# Side-chain requirements for a minibinder against a CBS domain-containing protein

A surface that mixes small apolar side chains with charged ones poses a particular chemical problem: a binder must cover the apolar part closely while leaving the charges paired or exposed to water. The target here, a CBS domain-containing protein from Pseudomonadota, presented such a surface across its helices and adjoining loops. Nothing was measured experimentally; all structures and effects on binding were computed predictions.

Target sequence: MATQMQGGGAQRSGGVLRDVMTAQPAFLTQDDTIKRAAELMAQLDVGALPVCDGRRLTGMVTDRDITVRCTAAGADPANTKVTQAMTQDVQWCSDDESVDTAREKMAAHQIRRLAVIDKDHQLVGMVSLGDLAVKTGDTGGAGEALEGVSQPAQPSR

Starting minibinder, 67 residues: MSEEFKKALNELKDLVENGEIDLRELFRRGRAILDAAEDESAEVKRELYRRLFEILVEFIKKEEEKQ

The two are predicted to dock like this:
Amino acid sequence: MATQMQGGGAQRSGGVLRDVMTAQPAFLTQDDTIKRAAELMAQLDVGALPVCDGRRLTGMVTDRDITVRCTAAGADPANTKVTQAMTQDVQWCSDDESVDTAREKMAAHQIRRLAVIDKDHQLVGMVSLGDLAVKTGDTGGAGEALEGVSQPAQPSR
Amino acid sequence: MSEEFKKALNELKDLVENGEIDLRELFRRGRAILDAAEDESAEVKRELYRRLFEILVEFIKKEEEKQ
């Protein structure tokens, strides 16, 4: 008859993405131009936007992709579609996956925003490292991911 | 980031703001900055991408004002 007195604090750090994601995220369509993407990124103050065909996630375009593609290929933002600039190696998680899986993927690919999809590969949300730390209350896991991005100073003596 | 990168970015920003540069020259100068930064840290490169993207957005806005 031992009563479990310890709360499940550790299990709360592993919540699922559908419970913490930003639902109904802004996105671009297959017909949008690089110019529209840059304008929308500036308006929303974000560095990455998902690209969809209908609601189906097909790619991700970043301010880095636009900068590199425009400088390297001379792409005209007004006449170049985002599908020509987006990364085909898009990273995403399913909405029933854990926060820890999302953190690991973002750290491994050095990305700050991650698309969240449903079972039909339709875009249902977005998450950021900051949102995951705040919404889950798990600063330890987020701290480890940010530590991988920010090199700490020399160890104290 | 180094003073040379800051100077190059500021010069490019001024040219865009003054309407003294076209898209081809903007891209050429942006690529030169990125090529010069090939051996820089990831942190420096990320800041350069961010600054160049902001300059591109300003250029787009200036071009729309000419419409």

In the starting model, Leu23 and Phe27 on binder helix 2 lay against the target segment from Cys70 to Pro77. On binder helix 3, Tyr49 and Leu52 met target Thr67, while Phe53 sat among target Ala38, Met41, Asp63 and Ile66. Further along, binder Val57 touched target Ala42, and binder Ile60 and Glu64 reached target Lys35. At each step, a script made replacements in the parent sequence, meaning the best binder found up to that point.

## 1. R31H+L56Q

R31H+L56Q was predicted to be damaging. Binder Arg31 had only grazed target Thr71 and Ala72, and binder Leu56 had lightly touched target Ile66, Cys70 and Pro77. The variant could not be placed reliably. A polar amide may have suited the apolar surroundings of position 56 poorly, but this step did not separate the two replacements.

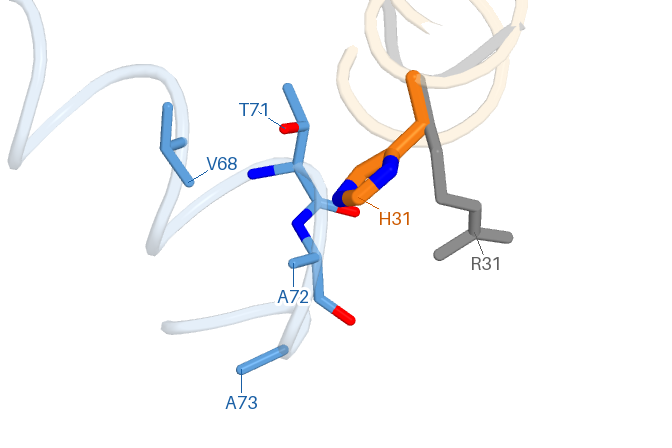
R31H laid onto the parent's pose, with the old side chain gray, the new one orange, and target Val68, Thr71, Ala72 and Ala73 blue. Here and below, any dashes link polar atoms that lie close in one sampled model; some don't hold up in repeat predictions, and the text doesn't count them.

## 2. F53Y+I60T

F53Y+I60T scored below the parent sequence, and its binding geometry was uncertain. One replacement added a hydroxyl to the ring lodged against target Met41 and Ile66; the other put a shorter, polar side chain beside target Lys35. Either could have disturbed apolar packing.

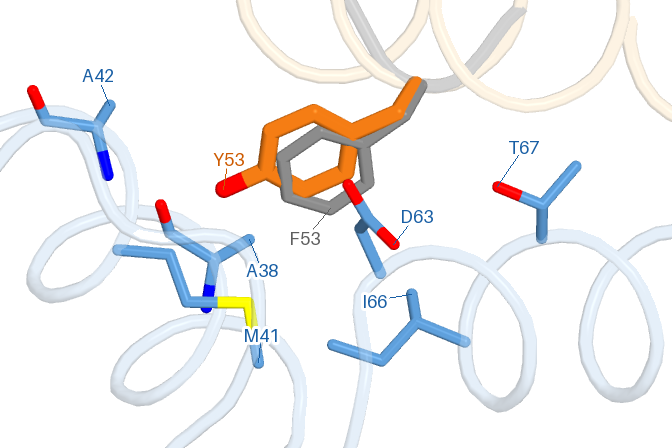
F53Y superimposed on the parent's pose, among target Ala38, Met41, Asp63 and Ile66.

## 3. V57S

The predicted effect of V57S was negative. Valine on helix 3 had rested against the methyl group of target Ala42, whereas the serine variant gave no dependable arrangement of the complex. A small hydroxyl-bearing side chain probably covered this hydrophobic spot less well.

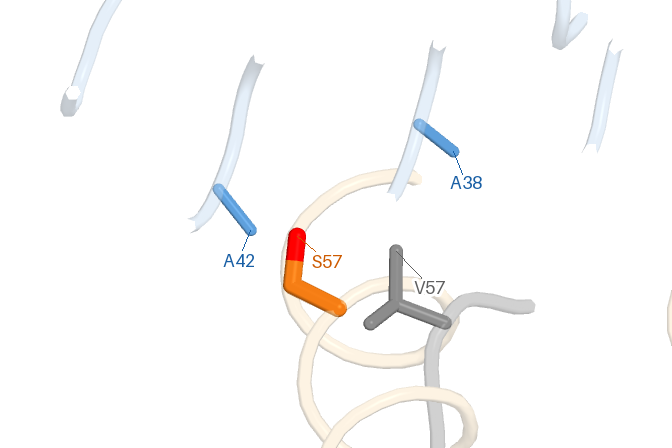
V57S beside target Ala38 and Ala42.

## 4. E17V+F59W

E17V+F59W was predicted to strengthen binding greatly, and both replacements were carried forward. Neither position 17 on helix 1 nor position 59 on helix 3 made a persistent target contact before or after, so direct contacts did not explain the gain. An effect on the binder's own packing was possible, but neither replacement could be credited alone.

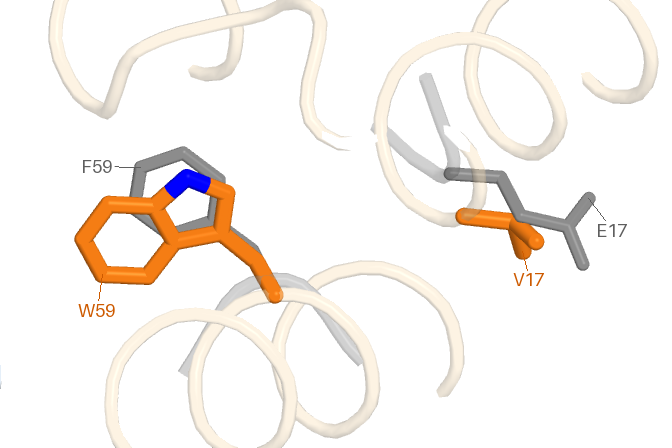
E17V+F59W, with no target residue near enough to be drawn.

## 5. V57L

V57L scored far below the parent sequence. In that parent, valine only brushed target Ala38 and Ala42, and leucine pressed against both. However, binder Tyr49 lost its packing and backbone hydrogen bond with target Thr67, and binder Ile60 lost contact with target Glu39. The longer side chain may have levered helix 3 out of place. Together with the serine result, this suggested a need for a compact apolar residue.

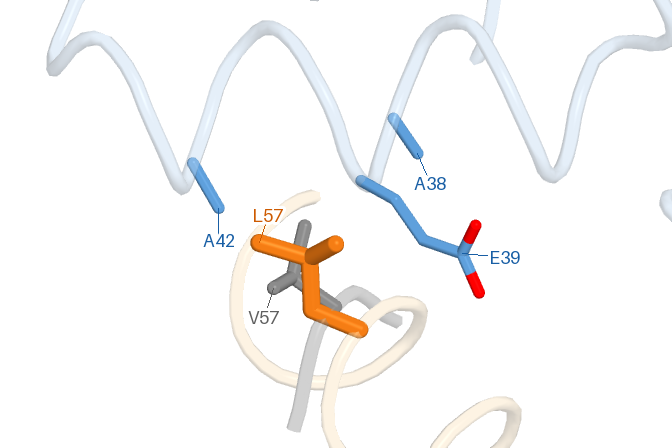
V57L facing target Ala38, Glu39 and Ala42.

## 6. F27A

F27A was predicted to be highly advantageous and entered the parent sequence. The phenyl ring had lain on target Cys70, Thr71, Gly74 and Ala75, whereas alanine only skimmed the segment from Cys70 to Gly74. In exchange, binder Leu26 and Leu52 gained contact with target Thr71, and the backbone of binder Phe53 formed a hydrogen bond to target Thr67. The ring had probably acted as a spacer, keeping its neighbours from settling onto the target.

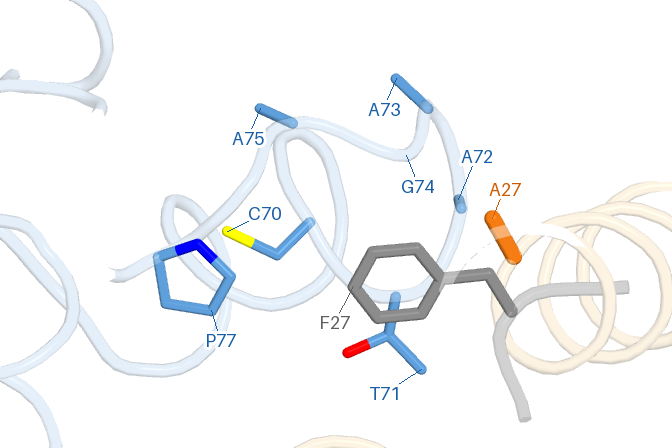
F27A beside target Cys70 through Ala75 and Pro77.

## 7. R24E

R24E was predicted to be tolerated, but offered no gain and was not retained. Neither side chain at this helix 2 position engaged the target consistently, which may explain why reversing the charge mattered so little. The backbone hydrogen bond from binder Phe53 to target Thr67 disappeared without evident cost.

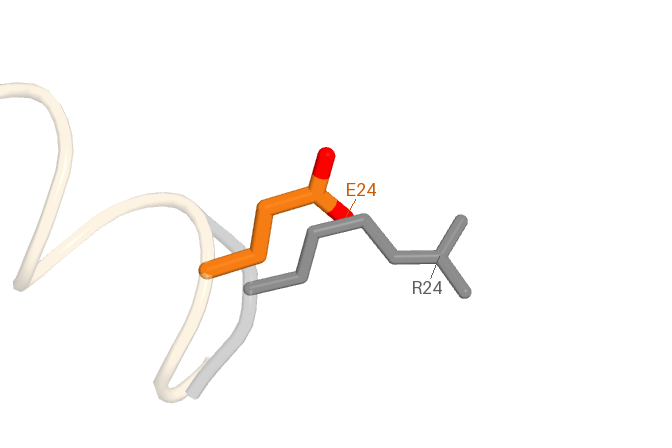
R24E, with no target residue within drawing distance.

## 8. I60Y

I60Y was predicted to weaken binding severely. Isoleucine on helix 3 had fitted against target Lys35 and Pro77, but no trustworthy placement emerged for the variant. A broad, rigid ring may have been too bulky for that space, although the new contacts could not be established.

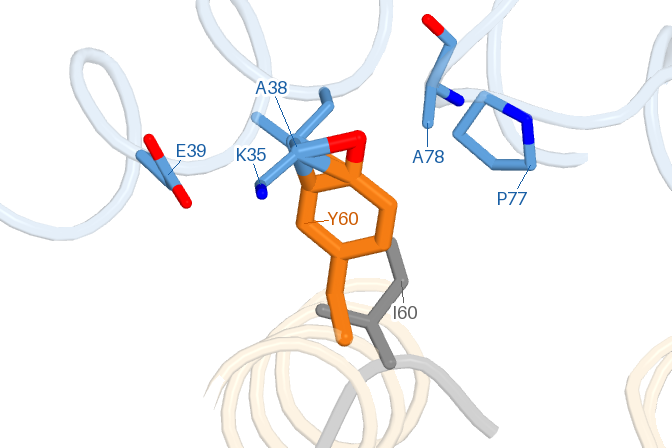
I60Y near target Lys35, Ala38, Glu39 and Pro77.

## 9. F5L

The predicted effect of F5L was positive, and the replacement was kept. Neither phenylalanine nor leucine at this helix 1 position had a lasting contact with the target, so the interface offered no explanation. Leucine might have fitted better within the binder itself.

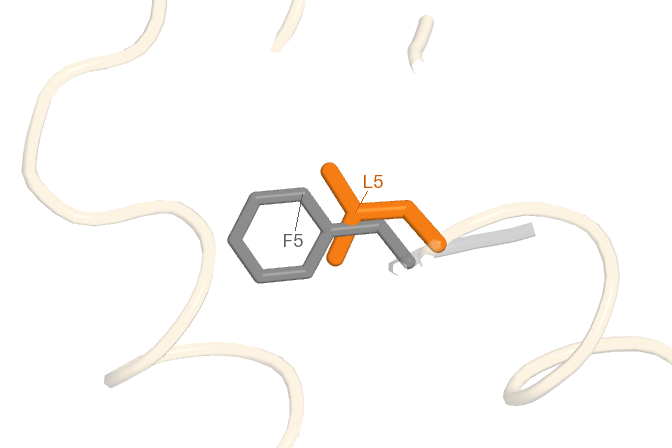
F5L, with no target residue close enough to appear.

## 10. L56F

L56F was predicted to be very damaging. Leucine on helix 3 had contacted target Cys70, and phenylalanine also reached target Ile34, Ala38, Ile66 and Pro77. Binder Phe53 lost its backbone hydrogen bond to target Thr67, but the same loss had been harmless in step 7. The ring's wider reach therefore more plausibly reflected crowding than a better fit.

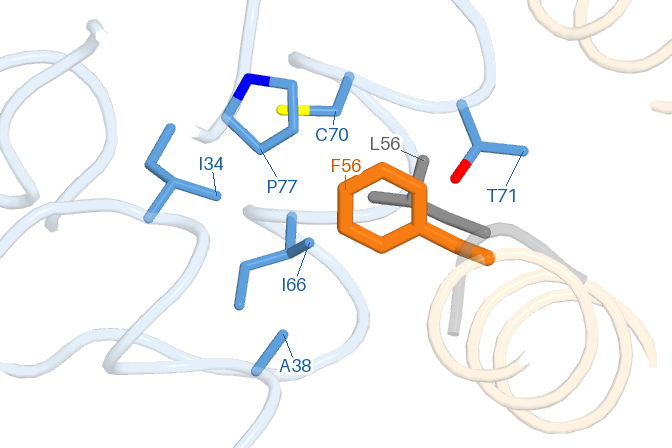
L56F among target Ile34, Ala38, Ile66, Cys70 and Pro77.

## 11. G30L

G30L scored below the parent sequence. Glycine on helix 2 had scarcely reached target Thr71 and Ala72, and leucine covered both. Binder Ala27, Leu34 and Leu56 also gained contacts, with target Ala72, Val68 and Thr71 respectively. However, binder Tyr49 lost its packing and backbone hydrogen bond with target Thr67, and binder Leu52 left target Thr71. A side chain of this size may have shifted the binder unfavorably.

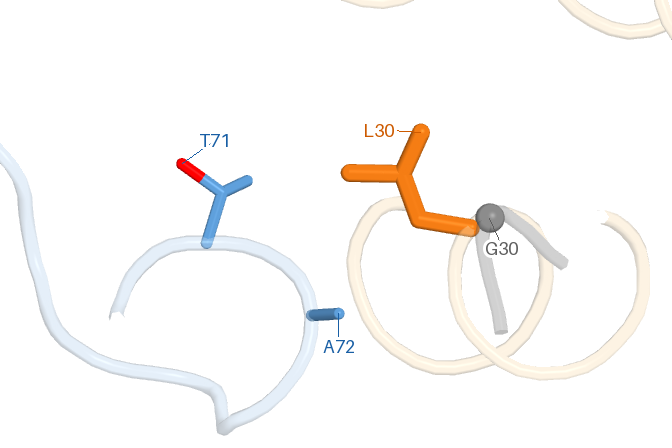
G30L against target Thr71 and Ala72.

## 12. L23T+R46W

For L23T+R46W, the predicted effect was strongly negative. Binder Leu23 had rested on target Gly74 and Asp76, whereas threonine only grazed Ala75 and Asp76. On helix 3, Arg46 had lain against target Arg112, and tryptophan met target Gln154 instead. The backbone hydrogen bonds from binder Tyr49 and Phe53 to target Thr67 were lost, as was the contact of binder Leu52 with target Thr71. Either replacement could have caused this wider disturbance.

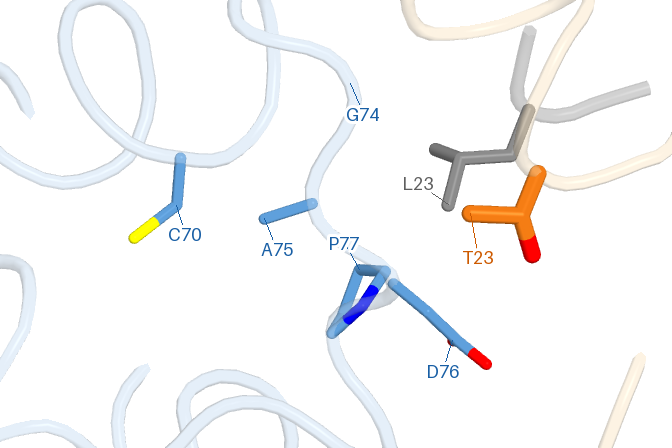
L23T beside target Gly74, Ala75, Asp76 and Pro77.

## 13. R46V

R46V was predicted to weaken binding. Valine removed a positive charge from beside target Arg112, but also gave up the packing there and found no stable partner. The backbone hydrogen bond of binder Phe53 was again lost. Arginine side chains can stack despite their like charges, so the contact may have been worth more than the repulsion cost.

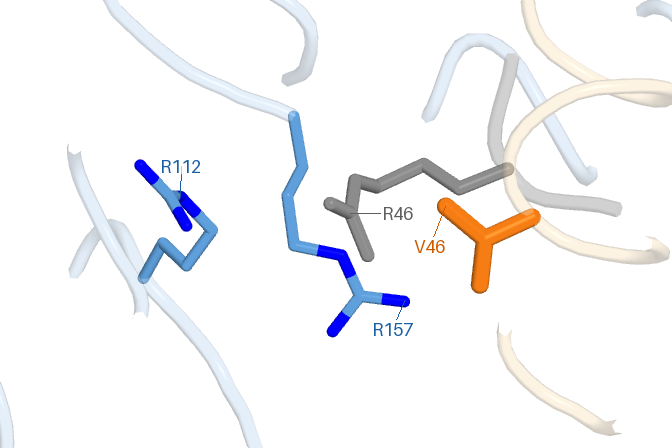
R46V near target Arg112 and Arg157.

## 14. R31A

R31A scored about level with the parent sequence and was not adopted. Alanine on helix 2 touched target Ala72 just as arginine had, suggesting that this contact did not require a long, charged side chain.

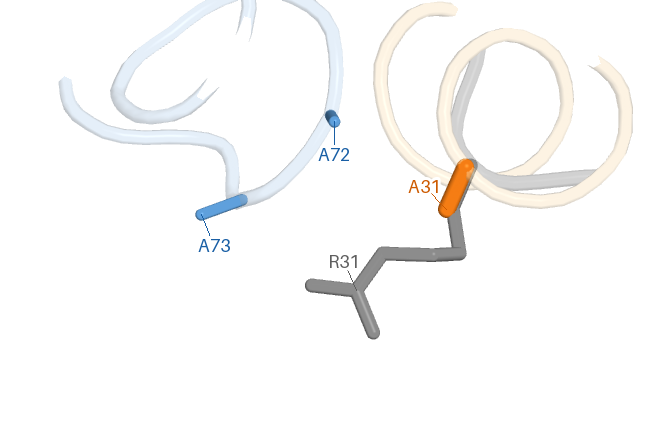
R31A next to target Ala72 and Ala73.

## 15. G30T

G30T was predicted to be advantageous and was carried forward. Threonine turned glycine's marginal contact with target Thr71 and Ala72 into close packing, and binder Leu34 reached target Thr67. Binder Leu23 lost target Gly74, binder Leu52 lost target Thr71, and binder Phe53 lost its backbone hydrogen bond. Threonine, being shorter than leucine, may have filled the gap with less crowding.

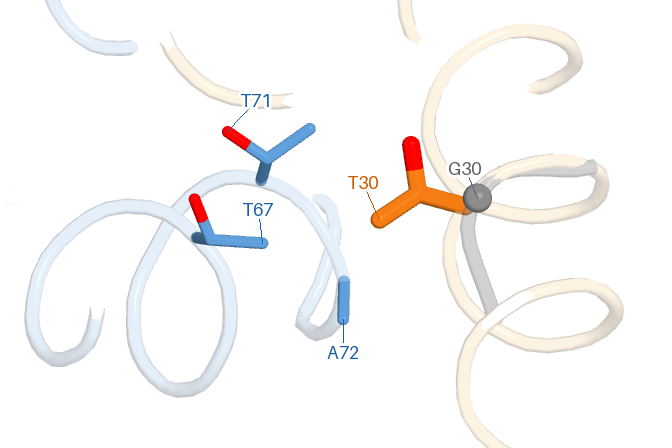
G30T with target Thr67, Thr71 and Ala72.

## 16. E64D

The predicted effect of E64D was neutral, so the parent sequence stood. Aspartate near the end of helix 3 kept the salt bridge to target Lys35 but no longer packed against it, and remained close to the like charge of target Glu39. Binder Leu23 regained target Gly74. Glutamate's extra methylene appeared dispensable while the ion pair persisted.

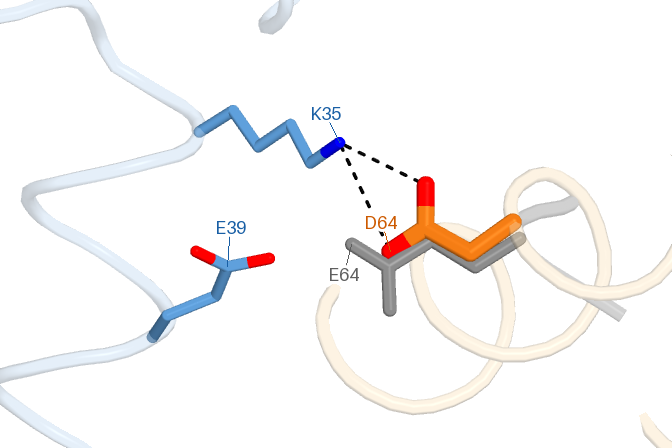
E64D near target Lys35 and Glu39.

## 17. I60M

I60M was predicted to be tolerated without benefit, and isoleucine was retained. Methionine preserved the contacts with target Lys35 and Pro77 and reached target Ala38, which binder Val57 relinquished. A flexible apolar chain could apparently adapt to a space that had not suited tyrosine.

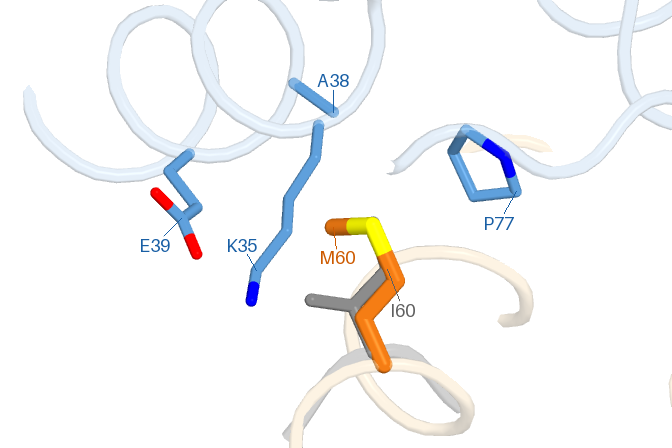
I60M among target Lys35, Ala38, Glu39 and Pro77.

## The resulting design and the preferences of the site

The best design arose at step 15. It carried F5L+E17V+F27A+G30T+F59W, scored far above the starting sequence and had a confidently predicted interface.

Final sequence: MSEELKKALNELKDLVVNGEIDLRELARRTRAILDAAEDESAEVKRELYRRLFEILVEWIKKEEEKQ

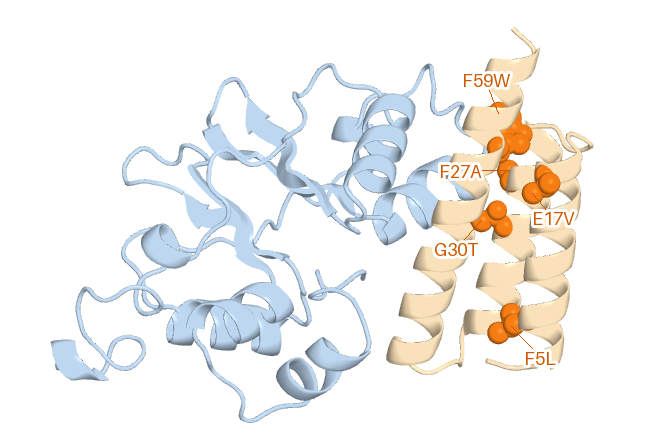
The final complex, with the target pale blue, the binder pale orange and the side chains that differ from the start as orange spheres.

Binder helix 3 carried much of the modelled interface. Its Phe53 sat among target Ala38, Met41, Asp63 and Ile66, its Leu52 lay on target Thr67, and its Tyr49 hydrogen-bonded to target Arg64. Along this helix, the predictions favored apolar side chains of limited bulk: leucine at 56, valine at 57, and isoleucine or methionine at 60. They preferred arginine to valine at 46, despite the nearby target Arg112, and accepted either acid at 64 opposite target Lys35.

On binder helix 2, the predictions favored a close approach to target Thr71 and Ala72, with alanine at 27 and threonine at 30, flanked by contacts from leucines 23, 26 and 34. Positions 24 and 31 were more permissive, although binder Arg31 hydrogen-bonded to the backbone of target Ala72 in the final model. F5L and the pair E17V+F59W were also favored for reasons that remained unclear, even though binder Trp59 eventually touched target Pro77.

The predictions argued against phenylalanine at binder positions 27 and 56, leucine at 30 and 57, tyrosine at 60 and serine at 57. Several of the bulkier residues made more local contact while lowering predicted binding. What the predictions favored overall was a largely apolar face, with side chains just large enough for both helices to rest on the target together.